Scientist: The target is bacterial nicotinate phosphoribosyltransferase, with this sequence: MPHALVGYAGSTLRAAQMFHESVPDAPLTVLVDYFGKEITDSLEVANHLPELAASGRLAFRLDTHGGRFSEGLDTPQSYAVLDRHVPYATRGYRTDSELKHLMGTGVSVAAVWHLRETLDANGFDKVRIVASSGFGPDKCRMFSFAKAPVDVIGTGSFLPQIWSETYATADIISYNGKPCVKSGREFLLRK

The starting minibinder is: SRRIRRFFARLIDASNDTLDLYVSTFSARLAAEFVARQLGRQFPDWKEIEVEDGDRTYRVRAN

Structure prediction before any mutation:
Amino acid sequence: MPHALVGYAGSTLRAAQMFHESVPDAPLTVLVDYFGKEITDSLEVANHLPELAASGRLAFRLDTHGGRFSEGLDTPQSYAVLDRHVPYATRGYRTDSELKHLMGTGVSVAAVWHLRETLDANGFDKVRIVASSGFGPDKCRMFSFAKAPVDVIGTGSFLPQIWSETYATADIISYNGKPCVKSGREFLLRK
Amino acid sequence: SRRIRRFFARLIDASNDTLDLYVSTFSARLAAEFVARQLGRQFPDWKEIEVEDGDRTYRVRAN
């Protein structure tokens, strides 16, 4: 689901409904950071599409801008989220880059866990999480180390001015043989 | 007609660190070009991209 659809629809829920109506048999991945209400919009969509949520055909994509915290987080709350789920990740020496990817702004491990725990607490344990934004070496290492509860890491965008003739997306699976996702797409290899 | 296919790809950097990913596009060549353009900014010292295309491997080297 592209950002432009969310902007056109005027709300995350409306965009999700429009896409689902157009492709009713396909799994639905909903972009939830467009209005800066990642948690609120995720819960609203899941509550209005309960069959998709219950069947595992609904996913939310976190693409939160690296300059802000995801909804409901700040430094103390991000630390608290990590301490609840991956307390070993809050110990030991970390570089500034590593700390940013664990508990900083943008799509951090804490942001993914915060969405996961909120979805689970509301009975949406089958809903999947897709993360995108800035996955370089340190981010891949920290997501793998902390076993971030992300199902897909999407890192692609359409090729800008020539994509009318071409199209591409990419999903990151692993870095140095260590998985970065809970259930990557490696099972779809070479079909 | 052109169909989107899913390719396994590997980006190898100067230190031989590897990133494994799937690319959905029309050809192995386009997959390699896409990885070089999009992931190259996040992995600026990459030296090789490999894309599996059936039983063949398409390769692109930096420079």
């Amino acid at each position: 689901m592209p950002h432009a659809l969310v902007g056109y629809a005027g709300s995350t829920l409306r965009a999700a409904q429009m896409f689902h109506e157009s492709v009713p048999d396909a799994p639905l991945t909903v972009l939830v950071d467009y209005f800066g209400k990642e948690i609120t919009d995720s819960l609203e969509v899941a509550n209005h599409l309960p069959e998709l949520a219950a069947s595992g055909r609904l996913a939310f994509r976190l693409d939160t801008h690296g300059g802000r915290f995801s909804e409901g987080l700040d430094t103390p709350q991000s630390y608290a989220v990590l301490d609840r789920h991956v307390p070993y990740a809050t110990r030991g020496y970390r570089t500034d880059s590593e700390l940013k990817h664990l508990m900083g702004t943008g799509v951090s491990v804490a942001a993914v866990w915060h969405l996961r725990e909120t979805l689970d607490a509301n009975g949406f344990d089958k809903v999947r999480i897709v993360a995108s934004s800035g996955f370089g070496p340190d981010k891949c290492r920290m997501f793998s180390f902390a076993k971030a509860p992300v199902d897909v890491i999407g890192t692609g965008s359409f090729l800008p001015q020539i994509w009318s003739e071409t199209y591409a997306t990419a999903d990151i699976i692993s870095y140095n043989g260590k998985p970065c996702v809970k259930s990557g797409r490696e099972f779809l290899l070479r079909k | 007609s052109r169909r989107i296919r899913r390719f396994f790809a590997r980006l190898i950097d100067a230190s031989n660190d590897t990133l494994d990913l799937y690319v959905s596009t029309f050809s192995a060549r386009l997959a390699a070009e896409f990885v070089a353009r999009q992931l190259g900014r996040q992995f600026p010292d990459w030296k090789e991209i490999e894309v599996e295309d059936g039983d063949r491997t398409y390769r692109v080297r930096a420079n």

Colleague: All structures and binding outcomes here are computed predictions, not measurements.

Scientist: The first trial is Q38N/Q42D, in the binder's helix. Q38 grazes target L159, and Q42 rests against the target's G134–F135 loop. What happens?

Colleague: It gives a large predicted loss, with no reliable placement of the binder. Both side chains shorten and one gains a charge, but their effects cannot be separated here.

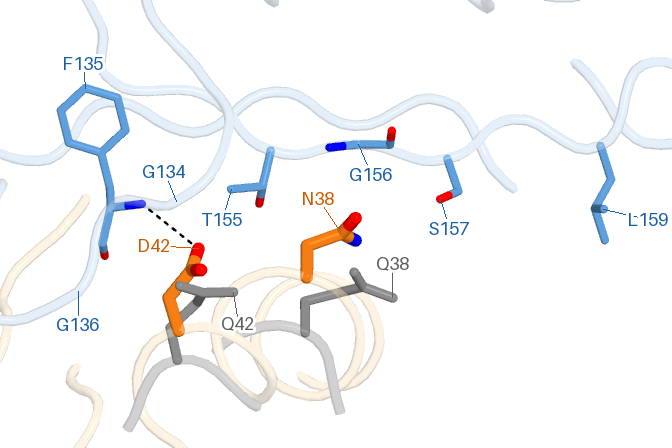
Q38N/Q42D near target G134, F135, T155 and L159, with old side chains gray, new ones orange and target residues blue. Here and below, any dashes link polar atoms that lie close in one sampled model; only those that persist from model to model count as bonds in the text.

Scientist: And Q42D alone, at that same G134–F135 contact?

Colleague: That is expected to reduce affinity, and the pose is again uncertain. Glutamine's length and neutral amide may suit this loop better than a short, charged group.

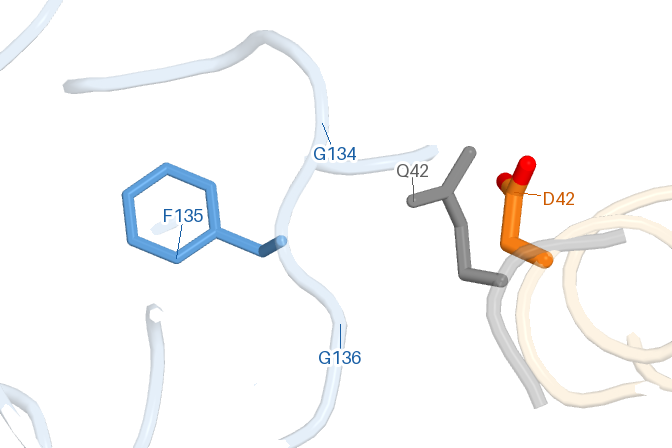
Q42D laid onto the earlier pose, beside target G134, F135 and G136.

Scientist: What about F34W? This helix residue lies against target G156, A168, T169 and A170.

Colleague: It is predicted to be very damaging. No dependable complex emerges, so I can only infer that tryptophan is too bulky for the space over these small residues.

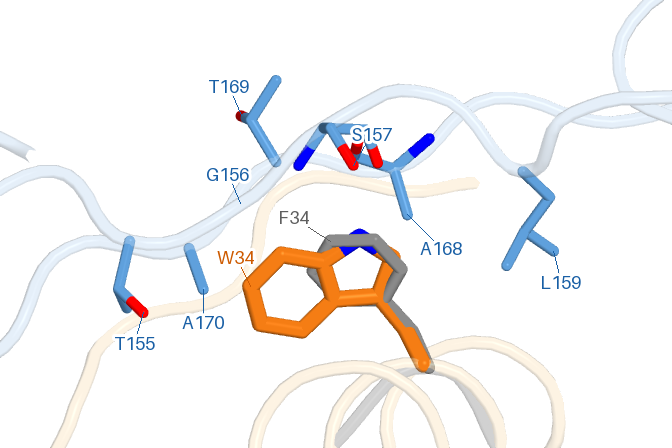
F34W laid onto the earlier pose, near target G156 and A168–A170.

Scientist: E52I changes the binder's third strand, where E52 has no lasting contact with the target.

Colleague: Predicted binding is about the same. Isoleucine finds no steady partner either, which may explain it, although binder L39 slips off target T155. The starting design remains the running best.

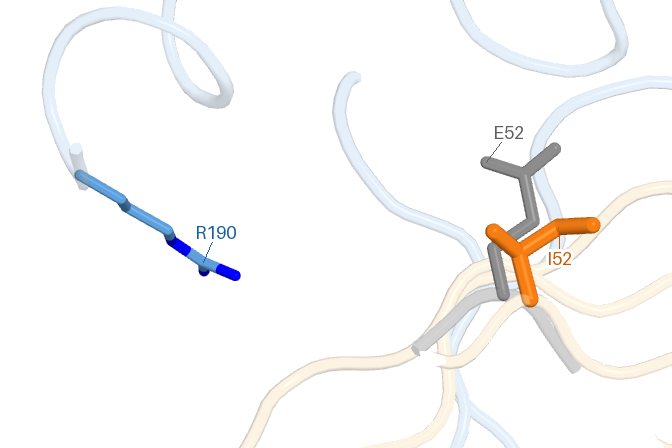
E52I near target R190.

Scientist: Suppose F34L/Q42D replaces both the ring over target G156 and A168–A170 and the glutamine against G134 and F135.

Colleague: A large predicted loss follows, and the binder's position is unresolved. It fares worse than Q42D alone, but that does not tell us how F34L behaves without the aspartate.

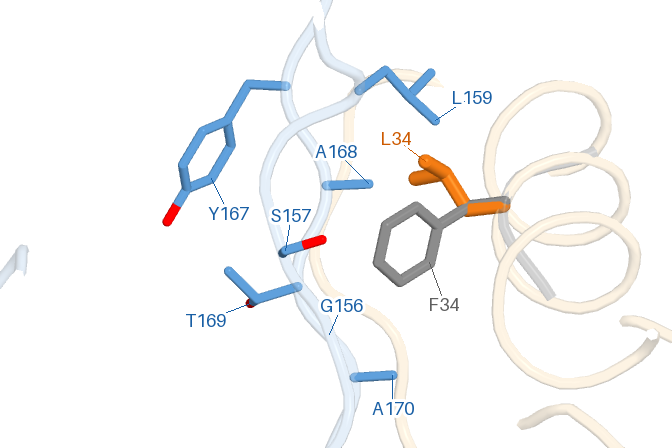
F34L laid onto the earlier pose, near target G156 and A168–A170.

Scientist: Y22L is in the binder's second strand. Y22 forms a backbone hydrogen bond with target D171, and its side chain touches I173 and L189.

Colleague: This is expected to enhance affinity greatly, and it becomes the running best. L22 keeps the backbone bond and the I173 contact but leaves L189. Binder L21 now meets target D171 and I172, and binder V23 meets A170. Removing the ring probably lets the two strands sit closer.

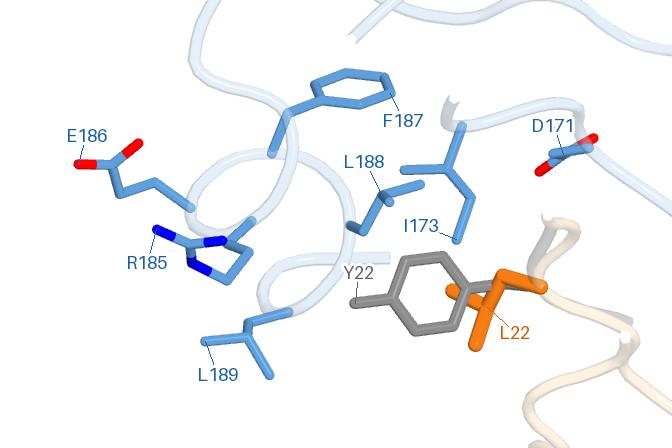
Y22L among target D171, I173 and L189.

Scientist: On that design comes L22R/S24T/F34L/Q38N. L22 pairs with target D171 and touches I173, while S24 pairs with T169. Here F34 covers S157, F158 and A168–A170, and Q38 hydrogen-bonds to the T155 backbone.

Colleague: Together they give a predicted gain, and all four enter the running best. R22 and T24 preserve the strand pairing, L34 keeps only A168–A170, and N38 still bonds to T155. Binder F8 and L21 pick up target F187 and A170, respectively, while binder T25 and F26 let go of Y167. Threonine favors strands and leucine favors helices, which may help, but no single substitution can take the credit.

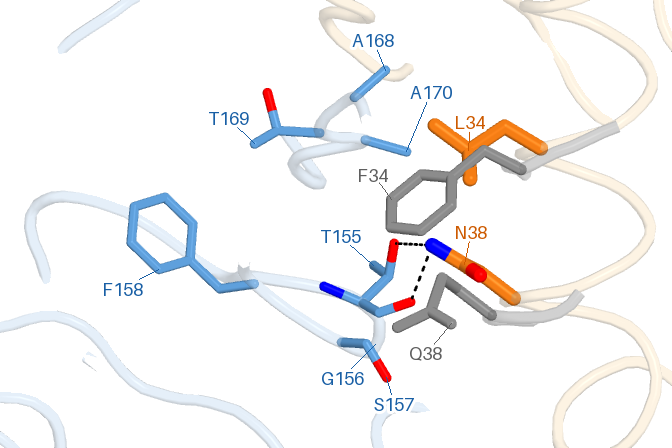
F34L and Q38N near target T155, S157, F158 and A168–A170.

Scientist: How does D17Q/Q42L fare? D17, in the second strand, hydrogen-bonds to target Y175 and N176, and Q42 still lies on G134 and F135.

Colleague: The pair is predicted to be highly damaging, leaving no trustworthy pose. Position 17 loses its charge and position 42 its polar tip, and either could be responsible.

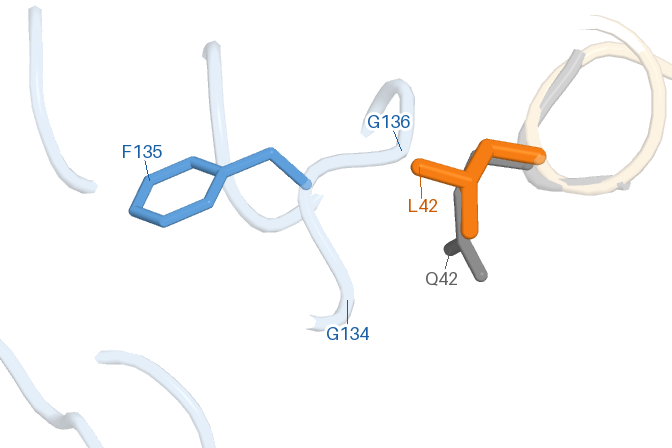
Q42L laid onto the earlier pose, beside target G134–G136.

Scientist: Take L19F/F43L. Strand residue L19 touches target I172 and Y175, and F43, just past the helix, touches G136, P137 and Y175.

Colleague: Expected affinity falls sharply, and the docking becomes uncertain. Both residues meet target Y175, so exchanging their shapes may spoil a closely fitted hydrophobic cluster despite the similar overall chemistry.

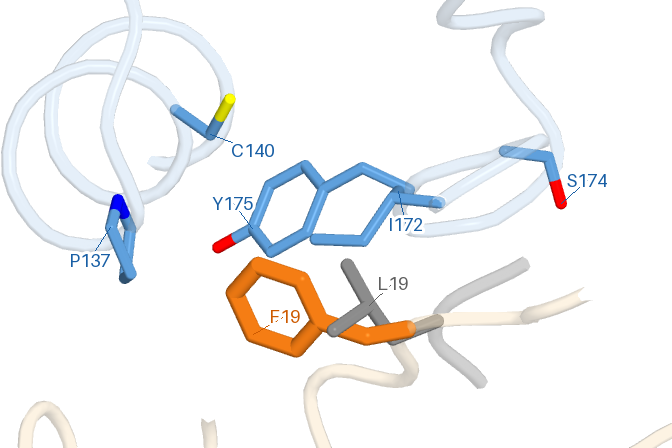
L19F near target P137, I172 and Y175.

Scientist: What if Q42S puts a small polar residue at the target's G134–F135 loop?

Colleague: That is a large predicted loss, with no convincing bound arrangement. Serine is neutral, so charge cannot be the whole problem at this position. Glutamine's reach seems to matter.

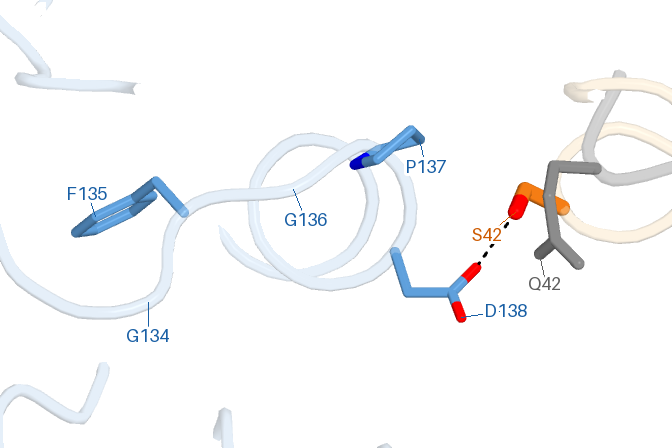
Q42S beside target G134–P137.

Scientist: Next is F8W/D20R/L21F/R22K. F8, in the first strand, touches target F187. D20 pairs with I173 and S174, with a further hydrogen bond to S174. L21 lies along A170–I172, and R22 pairs with D171 and touches I173.

Colleague: The combination is expected to reduce affinity greatly. Backbone pairing survives at 20 and 22, but R20 loses the extra S174 bond, F21 keeps only A170, and K22 leaves I173, which W8 now touches. Binder V23 and L34 also lose target A170. Binder T25 and F26 regain Y167 and L30 reaches T166, but that apparently cannot offset looser packing in the middle of the strand.

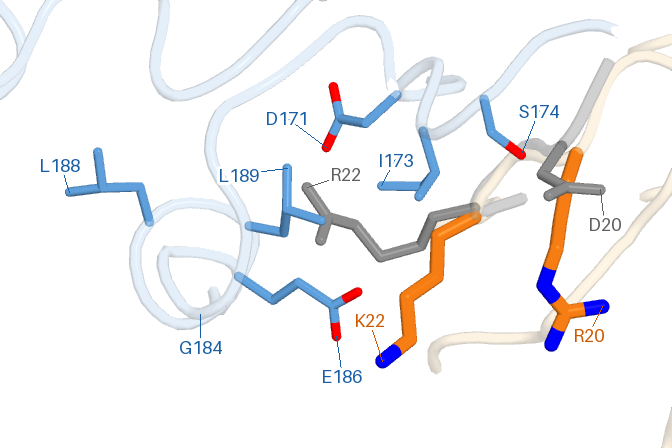
D20R and R22K near target D171, I173 and S174.

Scientist: And D13T/R22E? D13, in the first strand, only brushes target Y175. R22 has its D171 backbone bond and I173 contact.

Colleague: This is predicted to be advantageous, and both join the running best. T13 makes no steady contact. E22 keeps arginine's contacts, adds target L188 and forms a salt bridge with R185, while binder F8 leaves F187. The bridge plausibly outweighs the nearby negative charge of target D171, though T13 could also contribute.

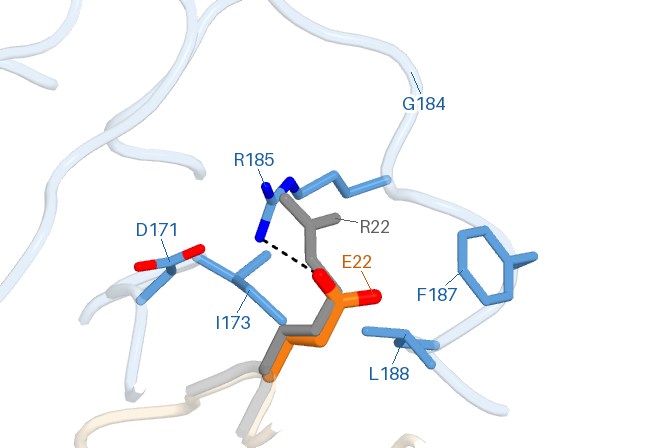
R22E among target D171, I173, R185 and L188.

Scientist: Consider D17E/T24E/F26Y/L39D. D17 bonds to target Y175 and N176, T24 pairs with T169, loop residue F26 touches T166, and helix residue L39 touches T155.

Colleague: The result is a large predicted loss, despite several new polar contacts. E17 adds a salt bridge to target R141, E24 bonds to Y167, Y26 to the E165 backbone, and D39 to T155. However, binder N38 loses T155 and L21 loses A170. Burying aspartate in place of leucine may be costly, but the contacts do not settle the cause.

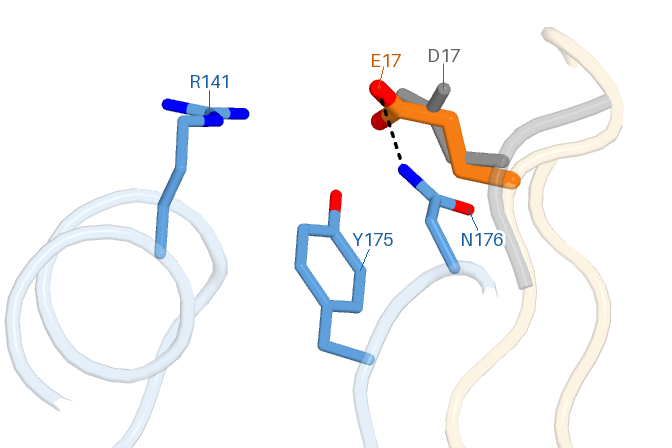
D17E near target R141, Y175 and N176.

Scientist: In the running best, binder E52 forms a salt bridge with target R190. What does E52S do?

Colleague: It is predicted to be tolerated, with essentially no change. Serine makes no lasting contact, so the bridge seems to add little, as is common for exposed charge pairs. E52 stays.

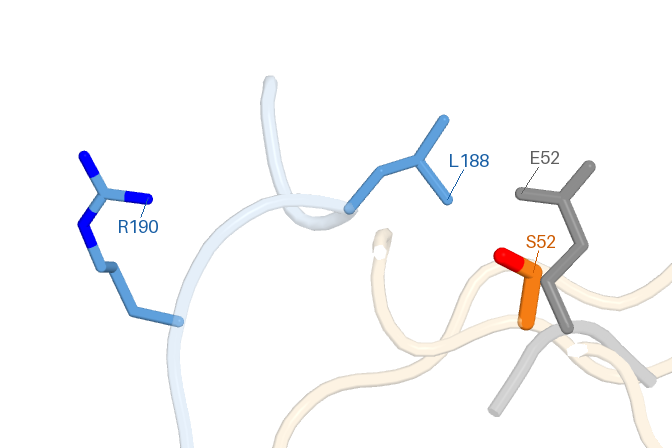
E52S near target L188 and R190.

Scientist: L34Y/E52R changes the leucine over target A168–A170 and the glutamate paired with R190.

Colleague: Those substitutions are expected to reduce affinity substantially. Y34 touches only A168, and R52 sits near the like charge of target R190. Binder N38 loses its T155 bond, though I4 gains Y167. Tyrosine may displace the helix, and charge repulsion could add to the loss.

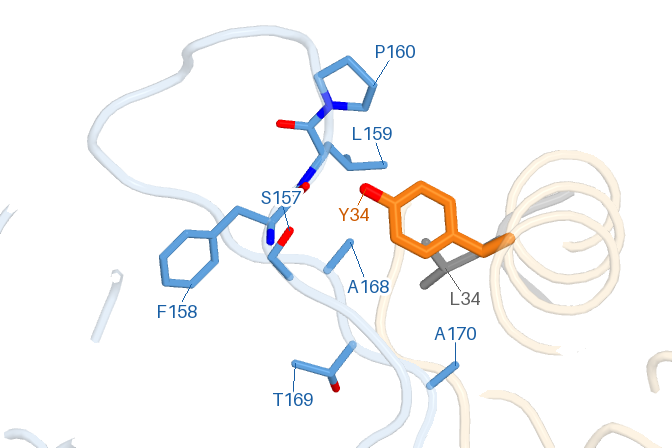
L34Y near target S157, F158 and A168–A170.

Scientist: Which design is best overall?

Colleague: The one carrying D13T/Y22E/S24T/F34L/Q38N, a large predicted gain over the start, with a confidently modelled interface: SRRIRRFFARLITASNDTLDLEVTTFSARLAAELVARNLGRQFPDWKEIEVEDGDRTYRVRAN

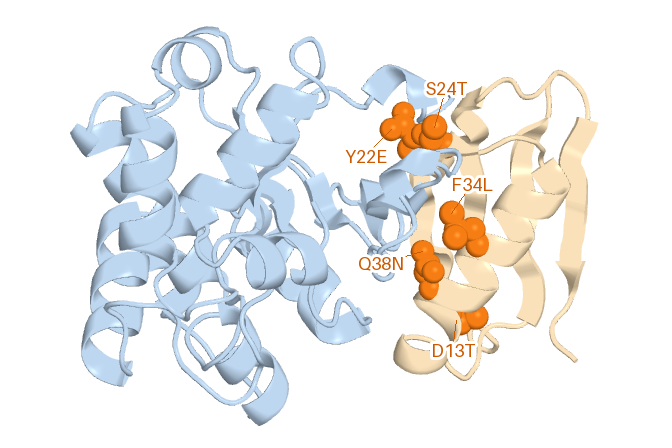
The final complex, with the target pale blue, the binder pale orange and side chains that differ from the start as orange spheres.

Scientist: So what does this target want from a binder?

Colleague: The predictions favor a binder strand, residues 17–24, paired along target T169–N176. Its preferred side chains are aspartates at 17 and 20 for hydrogen bonding, and aliphatic residues at 19, 21 and 23 for packing. Position 22 does better without tyrosine's ring, and glutamate there can touch target I173 while reaching R185.

On the binder's helix side, they favor leucine or phenylalanine at 34 over target A168–A170, an amide at 38 and leucine at 39 by T155, glutamine at 42 against G134–G136, and phenylalanine at 43 by P137 and Y175. Binder position 52 accepts glutamate, isoleucine or serine.

They argue against shortening Q42 and against tryptophan at 34. Tyrosine at 34, rings at 19 or 21, aspartate at 39 and arginine at 20 or 52 also look risky, though each appears only alongside other substitutions.